# Fitting a minibinder to the strand edge of a heme-binding protein

An exposed β-strand offers backbone hydrogen bonds, but a partner must also accommodate the side chains around it. On this target, a heme-binding protein from Pseudomonadota, the strand and nearby helices mix greasy surfaces with charges of both signs.

Target sequence: MNSGIPLADTRLSDPLSMATARLALDTALQYACNHGWRVSVAVLDGGGHLLAFGRSAGAPLHTIDLAQDKALTAVSFALPTADVGKRLRDAPDHVRQCLILRPRLVPMGGALPLHLGDRLVGAIGVSGASEEQDCDCATAGYDAITDNLQR

Starting minibinder, 90 residues: SSNDANITIKASISEKNGIPILPIDYRDKERGPILFIKEMPGPLNEEVLEEAVRDGARVVQRFYGLSEEEFQRIFERMLAKAREAMREFN

The two are predicted to dock like this:
Amino acid sequence: MNSGIPLADTRLSDPLSMATARLALDTALQYACNHGWRVSVAVLDGGGHLLAFGRSAGAPLHTIDLAQDKALTAVSFALPTADVGKRLRDAPDHVRQCLILRPRLVPMGGALPLHLGDRLVGAIGVSGASEEQDCDCATAGYDAITDNLQR
Amino acid sequence: SSNDANITIKASISEKNGIPILPIDYRDKERGPILFIKEMPGPLNEEVLEEAVRDGARVVQRFYGLSEEEFQRIFERMLAKAREAMREFN
């Protein structure tokens, strides 16, 4: 029985399912709740489509857009947003200035690309706590779905 | 747009660790699906519910670039579904 190899090799399907996006979202929100942090969380697919979005009770209004922008940055660069910041620091001044003028570029920690093996399939972004705390939430969400992504 | 047939909205209310949550599944046949989940503070009531729904409708509006007229239609539909869910949750 070769049912472990999907027929979708000739038929494209979304490699990051809504169910998987929901699990990442729920876990990141629960992690924040368990620590008393109030955050917004966004999960995008590899094309930048918003699959899932959630917001803690009392998360600041600005976190709604910032979580989405962090996730978009992570999927666009295929890097954690903390690492995007390091890359911009090392860039020539004219390149750095051009990139930071992009309206939705957020080179702040709190978002991670999501990979299936070496394949970029999406991103998760978190905003509302410190950068390190936002990263912890994003990591919790990613860790919850790694089995789904690696299988 | 008046393409209501292209849009499906589902809402439910459940409780997680004592916190009411409102998942809203918004599906637009042309634009794609978005799942929105709002944790709602304190005792669940109409004002809390409406705020949560408005947040979700604004996320959809911003992501798809919807007009205020489109926003209002989606908001009203989401709110109707959320009210139904609140009645069943209580």

All structures and binding outcomes here are computed predictions, with no laboratory measurement behind them.

Initially, the binder's fourth strand pairs with the backbone of target Leu51, Phe53 and Arg55. The binder's second helix rests against target His49, Leu50 and Phe53 and forms salt bridges with target Arg55 and Asp65. Each binder mutant is made from, and compared with, the working design, meaning the best one so far.

## L35Y and R62K

What happens with tyrosine on the strand and lysine on the helix? Together they are predicted to improve binding, and both are carried forward. Binder Leu35 contacts target Arg22 and Ala52, whereas the larger Tyr35 lies against Arg22 and Leu25, with backbone pairing intact. Binder Ile37 loses touch with target Arg22, and Lys62 preserves the salt bridge to target Asp65. This mutant alone cannot apportion the credit.

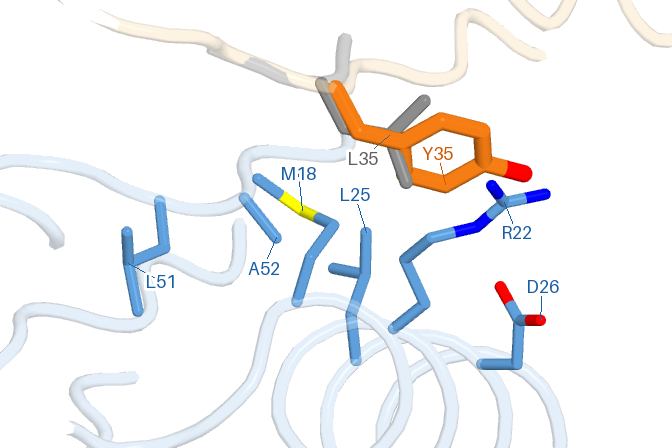
L35Y, with the old side chain gray and the new one orange, beside target Arg22, Leu25 and Ala52 in blue. Dashes in these pictures mark polar contacts in a single prediction; a bond that most other predictions lack is treated as absent in the text.

## P33V

How does valine fare early in the strand? Its predicted effect is strongly negative. Binder Pro33 rests on target Met18, but the mutant cannot be placed reliably. Proline restricts the backbone, so it may help position the strand.

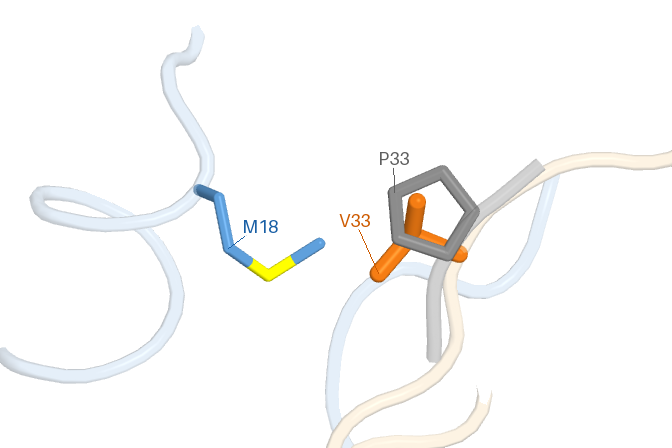
P33V beside target Met18.

## P33I

What about isoleucine at the same position? It is predicted to weaken binding. The binder docks differently: instead of meeting target Met18, Ile33 contacts target Phe53, Arg55 and Ile64 and pairs with the Arg55 backbone. Proline, which lacks a backbone NH, may discourage such alternative pairing.

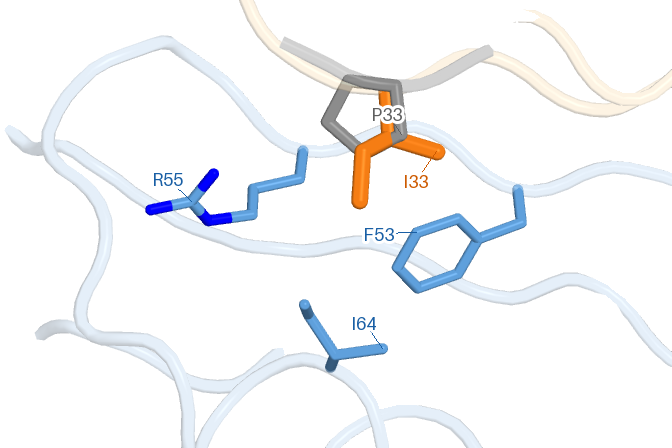
P33I near target Phe53, Arg55 and Ile64, with the old binder laid onto the new pose.

## E39K

What does a charge reversal at the strand's end do? It is predicted to impair binding severely, leaving no dependable pose. Binder Glu39 pairs with target Arg55, touches Ser56 and Ala57, and hydrogen-bonds to the Ala57 backbone. Lysine's side chain cannot accept a hydrogen bond and may be repelled by target Arg55.

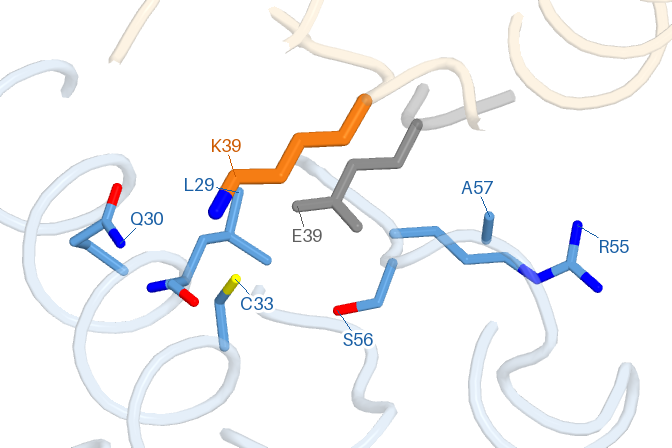
E39K near target Arg55, Ser56 and Ala57.

## Y35I and V59Y

What if the strand loses a tyrosine and the helix gains one? Predicted binding weakens sharply, and the docking becomes uncertain. Isoleucine may cover target Arg22 and Leu25 less well than binder Tyr35, while a ring replacing binder Val59 may crowd target Phe53.

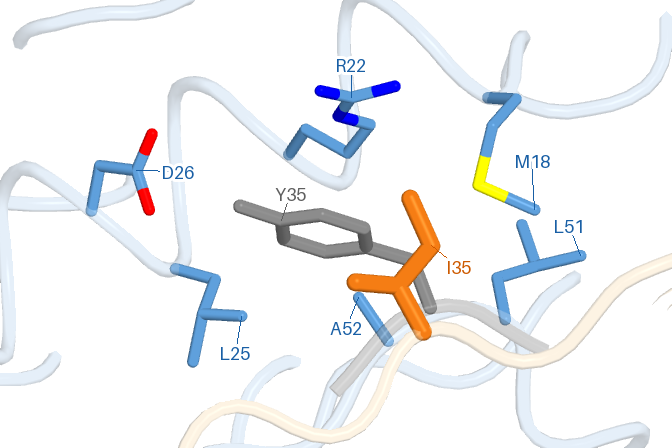
Y35I near target Arg22 and Leu25, with the mutant laid onto the earlier pose.

## I34F and D55F

How do two new phenylalanines affect the interface? The predicted effect is very negative, with no convincing complex. Binder Ile34 touches target Leu50, and binder Asp55 forms a salt bridge with target Arg55. Added bulk, the lost charge pair, or both could be responsible.

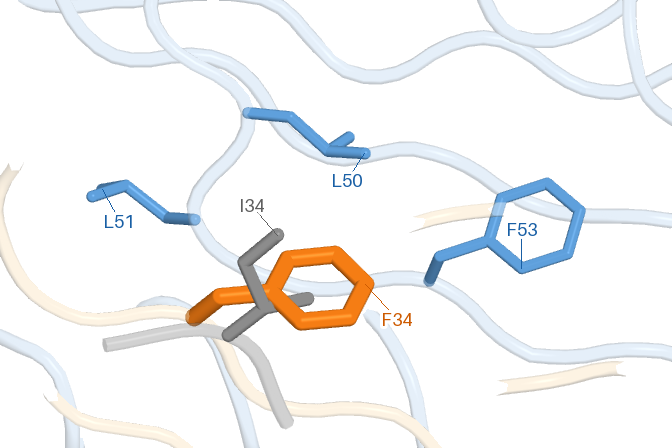
I34F beside target Leu50, Leu51 and Phe53.

## Y35D and E39W

What follows from putting aspartate and tryptophan on the strand? They are predicted to weaken binding greatly, and no reliable pose emerges. Aspartate lacks the broad surface that binder Tyr35 offers target Arg22 and Leu25, while tryptophan lacks the carboxylate of binder Glu39 near target Ala57. Either loss might matter.

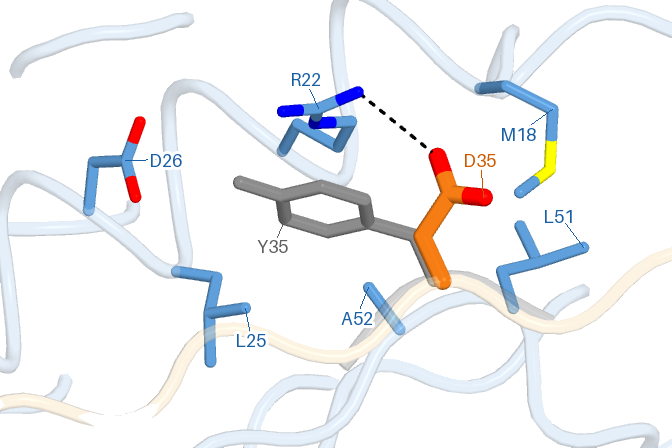
Y35D near target Arg22, Leu25 and Asp26.

## I37N

Does a polar side chain suit the middle of the strand? Asparagine is predicted to impair binding. Like Ile37, binder Asn37 pairs with target Phe53 and Arg55, and it adds a hydrogen bond to target Asp26. That bond may not repay the cost of removing water from an amide near target Leu25.

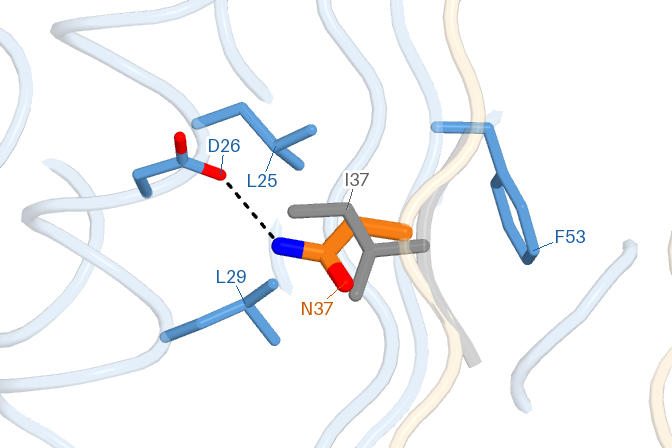
I37N near target Leu25, Asp26 and Leu29.

## M40V and V59Q

How do a loop valine and a helix glutamine fare together? Their predicted effect is strongly negative, leaving the binder's placement unresolved. Binder Met40 only grazes target Ala57, whereas binder Val59 sits against target Phe53. Disturbing that nonpolar contact is a plausible cause, though the mutations are not tested separately.

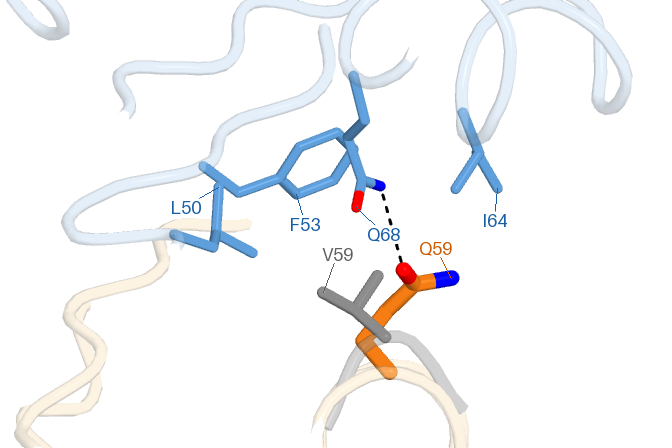
V59Q near target Phe53, Ile64 and Gln68.

## Y35G and I37Y

What happens if the tyrosine moves two places along the strand? The move is predicted to impair binding badly, and the mutant has no clear docking site. Glycine removes the side chain that meets target Arg22 and Leu25 and may loosen the strand. Binder Tyr37 may also be too bulky where Ile37 pairs with target Phe53 and Arg55.

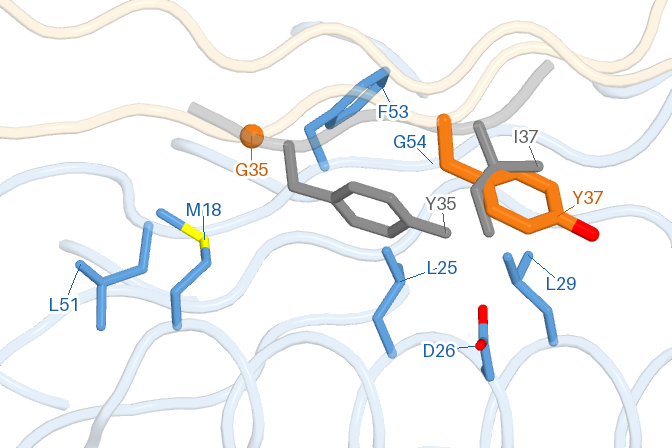
Y35G and I37Y near target Leu25, Leu29 and Phe53.

## Y35R

How does arginine compare with tyrosine? Predicted binding is much weaker, with no trustworthy pose. Where binder Tyr35 lies against target Arg22 and Leu25, arginine would bring positive charge beside a like charge and a greasy surface, probably a poor match for both.

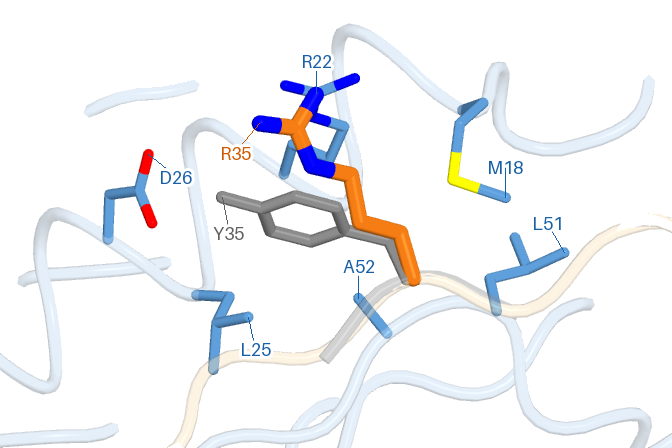
Y35R near target Arg22 and Leu25, with the mutant laid onto the earlier pose.

## K62R

What does restoring the helix arginine do? It is predicted to strengthen binding and joins the working design. Binder Lys62 forms a salt bridge only with target Asp65, while Arg62 also reaches Asp69. Its broad guanidinium group seems to suit this acidic pair despite nearby target Arg104. L35Y is now the sole difference from the start, so its own predicted effect is positive.

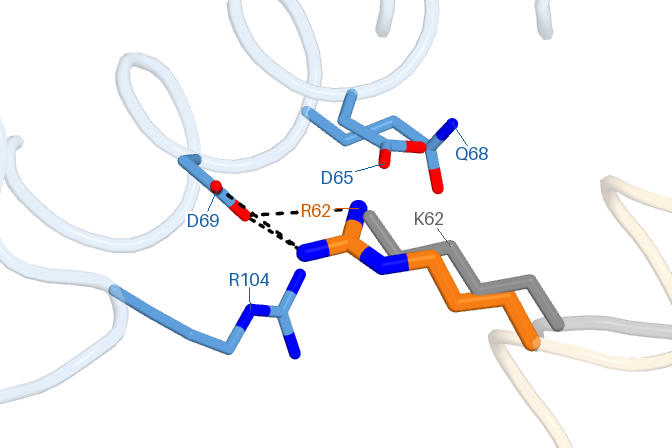
K62R near target Asp65, Asp69 and Arg104.

## I37V

Does trimming one carbon from the strand matter? Valine is predicted to improve binding and is kept. Binder Val37, like Ile37, touches target Leu25 and pairs with target Phe53 and Arg55, so the contacts do not explain the gain.

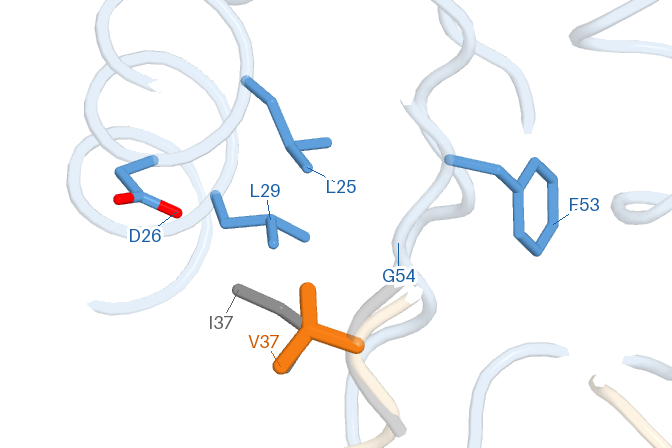
I37V near target Leu25, Leu29 and Phe53.

## F63E

What if an acid replaces a ring on the helix? The predicted effect is positive, and the mutation is carried forward. Binder Phe63 contacts target His49 and Leu50. Glu63 gives up the first but still touches the second and hydrogen-bonds to its backbone, which may outweigh the lost ring. Meanwhile, binder Glu39 now bonds to the backbone of target Ala57 through its own backbone instead of its side chain.

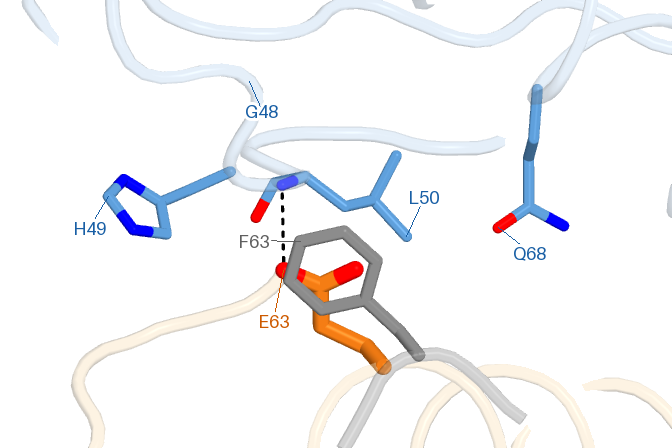
F63E beside target His49 and Leu50.

## Y35Q and V37E

How do glutamine and glutamate fare on the strand? They are predicted to weaken binding drastically, leaving no credible pose. Binder Tyr35 and Val37 both cover target Leu25, and polar replacements may do so poorly. Binder Glu37 could also repel target Asp26.

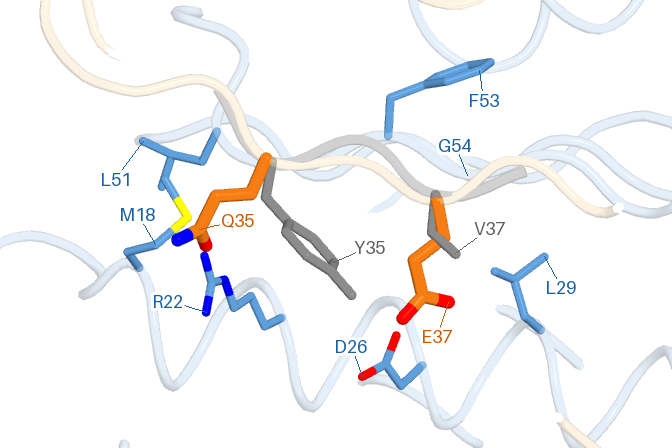
Y35Q and V37E near target Arg22, Asp26 and Leu29, with the mutant laid onto the earlier pose.

## Y35L

What happens when the original leucine returns? It is predicted to impair binding greatly, although backbone pairing survives. Binder Leu35 retains tyrosine's contacts with target Arg22 and Ala52 but misses Leu25. Target Arg22 gains a contact with binder Val37 and loses its salt bridge to binder Asp25. Tyrosine may therefore both fill space and position that arginine.

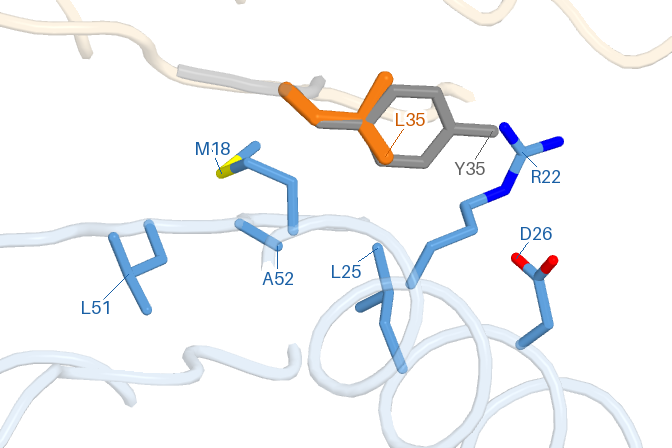
Y35L near target Arg22, Leu25 and Ala52.

## R62S

How does a small polar residue serve on the helix? Serine is predicted to weaken binding. Binder Arg62 engages target Asp65, Gln68 and Asp69, whereas Ser62 makes no lasting target contact, presumably because it is short and uncharged.

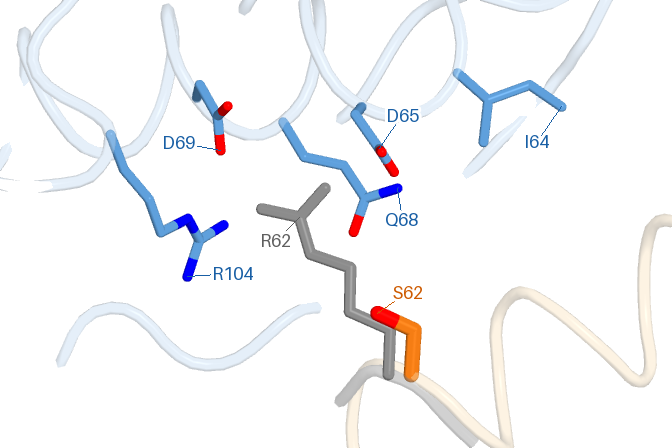
R62S near target Asp65, Gln68 and Asp69.

## The design with L35Y, I37V and F63E

The best design overall carries these three mutations and is predicted to bind far better than the starting one.

Final sequence: SSNDANITIKASISEKNGIPILPIDYRDKERGPIYFVKEMPGPLNEEVLEEAVRDGARVVQREYGLSEEEFQRIFERMLAKAREAMREFN

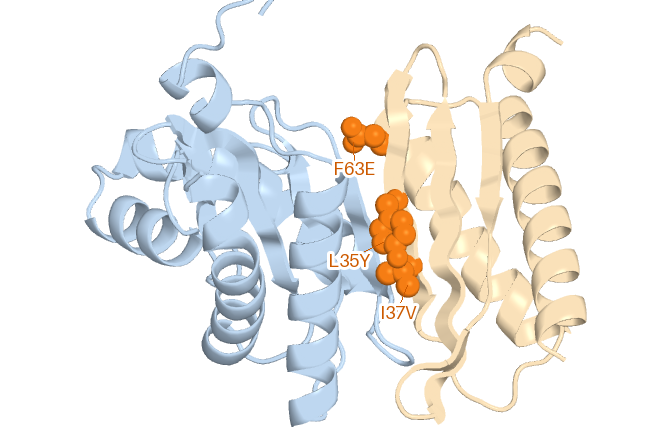
The final complex, with the target pale blue, the binder pale orange and the L35Y, I37V and F63E side chains as orange spheres.

The predictions favor a binder strand that pairs with target Leu51, Phe53, Arg55 and Ala57. Along it, they prefer proline at 33, tyrosine at 35 against target Arg22 and Leu25, a small nonpolar valine at 37, and glutamate over lysine at 39.

On the binder helix, they favor arginine at 62 for target Asp65 and Asp69, and glutamate at 63 for the backbone of target Leu50. Binder Ile34, Asp55 and Val59 seem worth keeping for their nonpolar contacts and salt bridge, though they are changed only in double mutants.

The predictions argue against replacing binder Pro33 with a branched residue, placing positive charge at 35 or 39, making 37 polar, or shortening 35 or 62.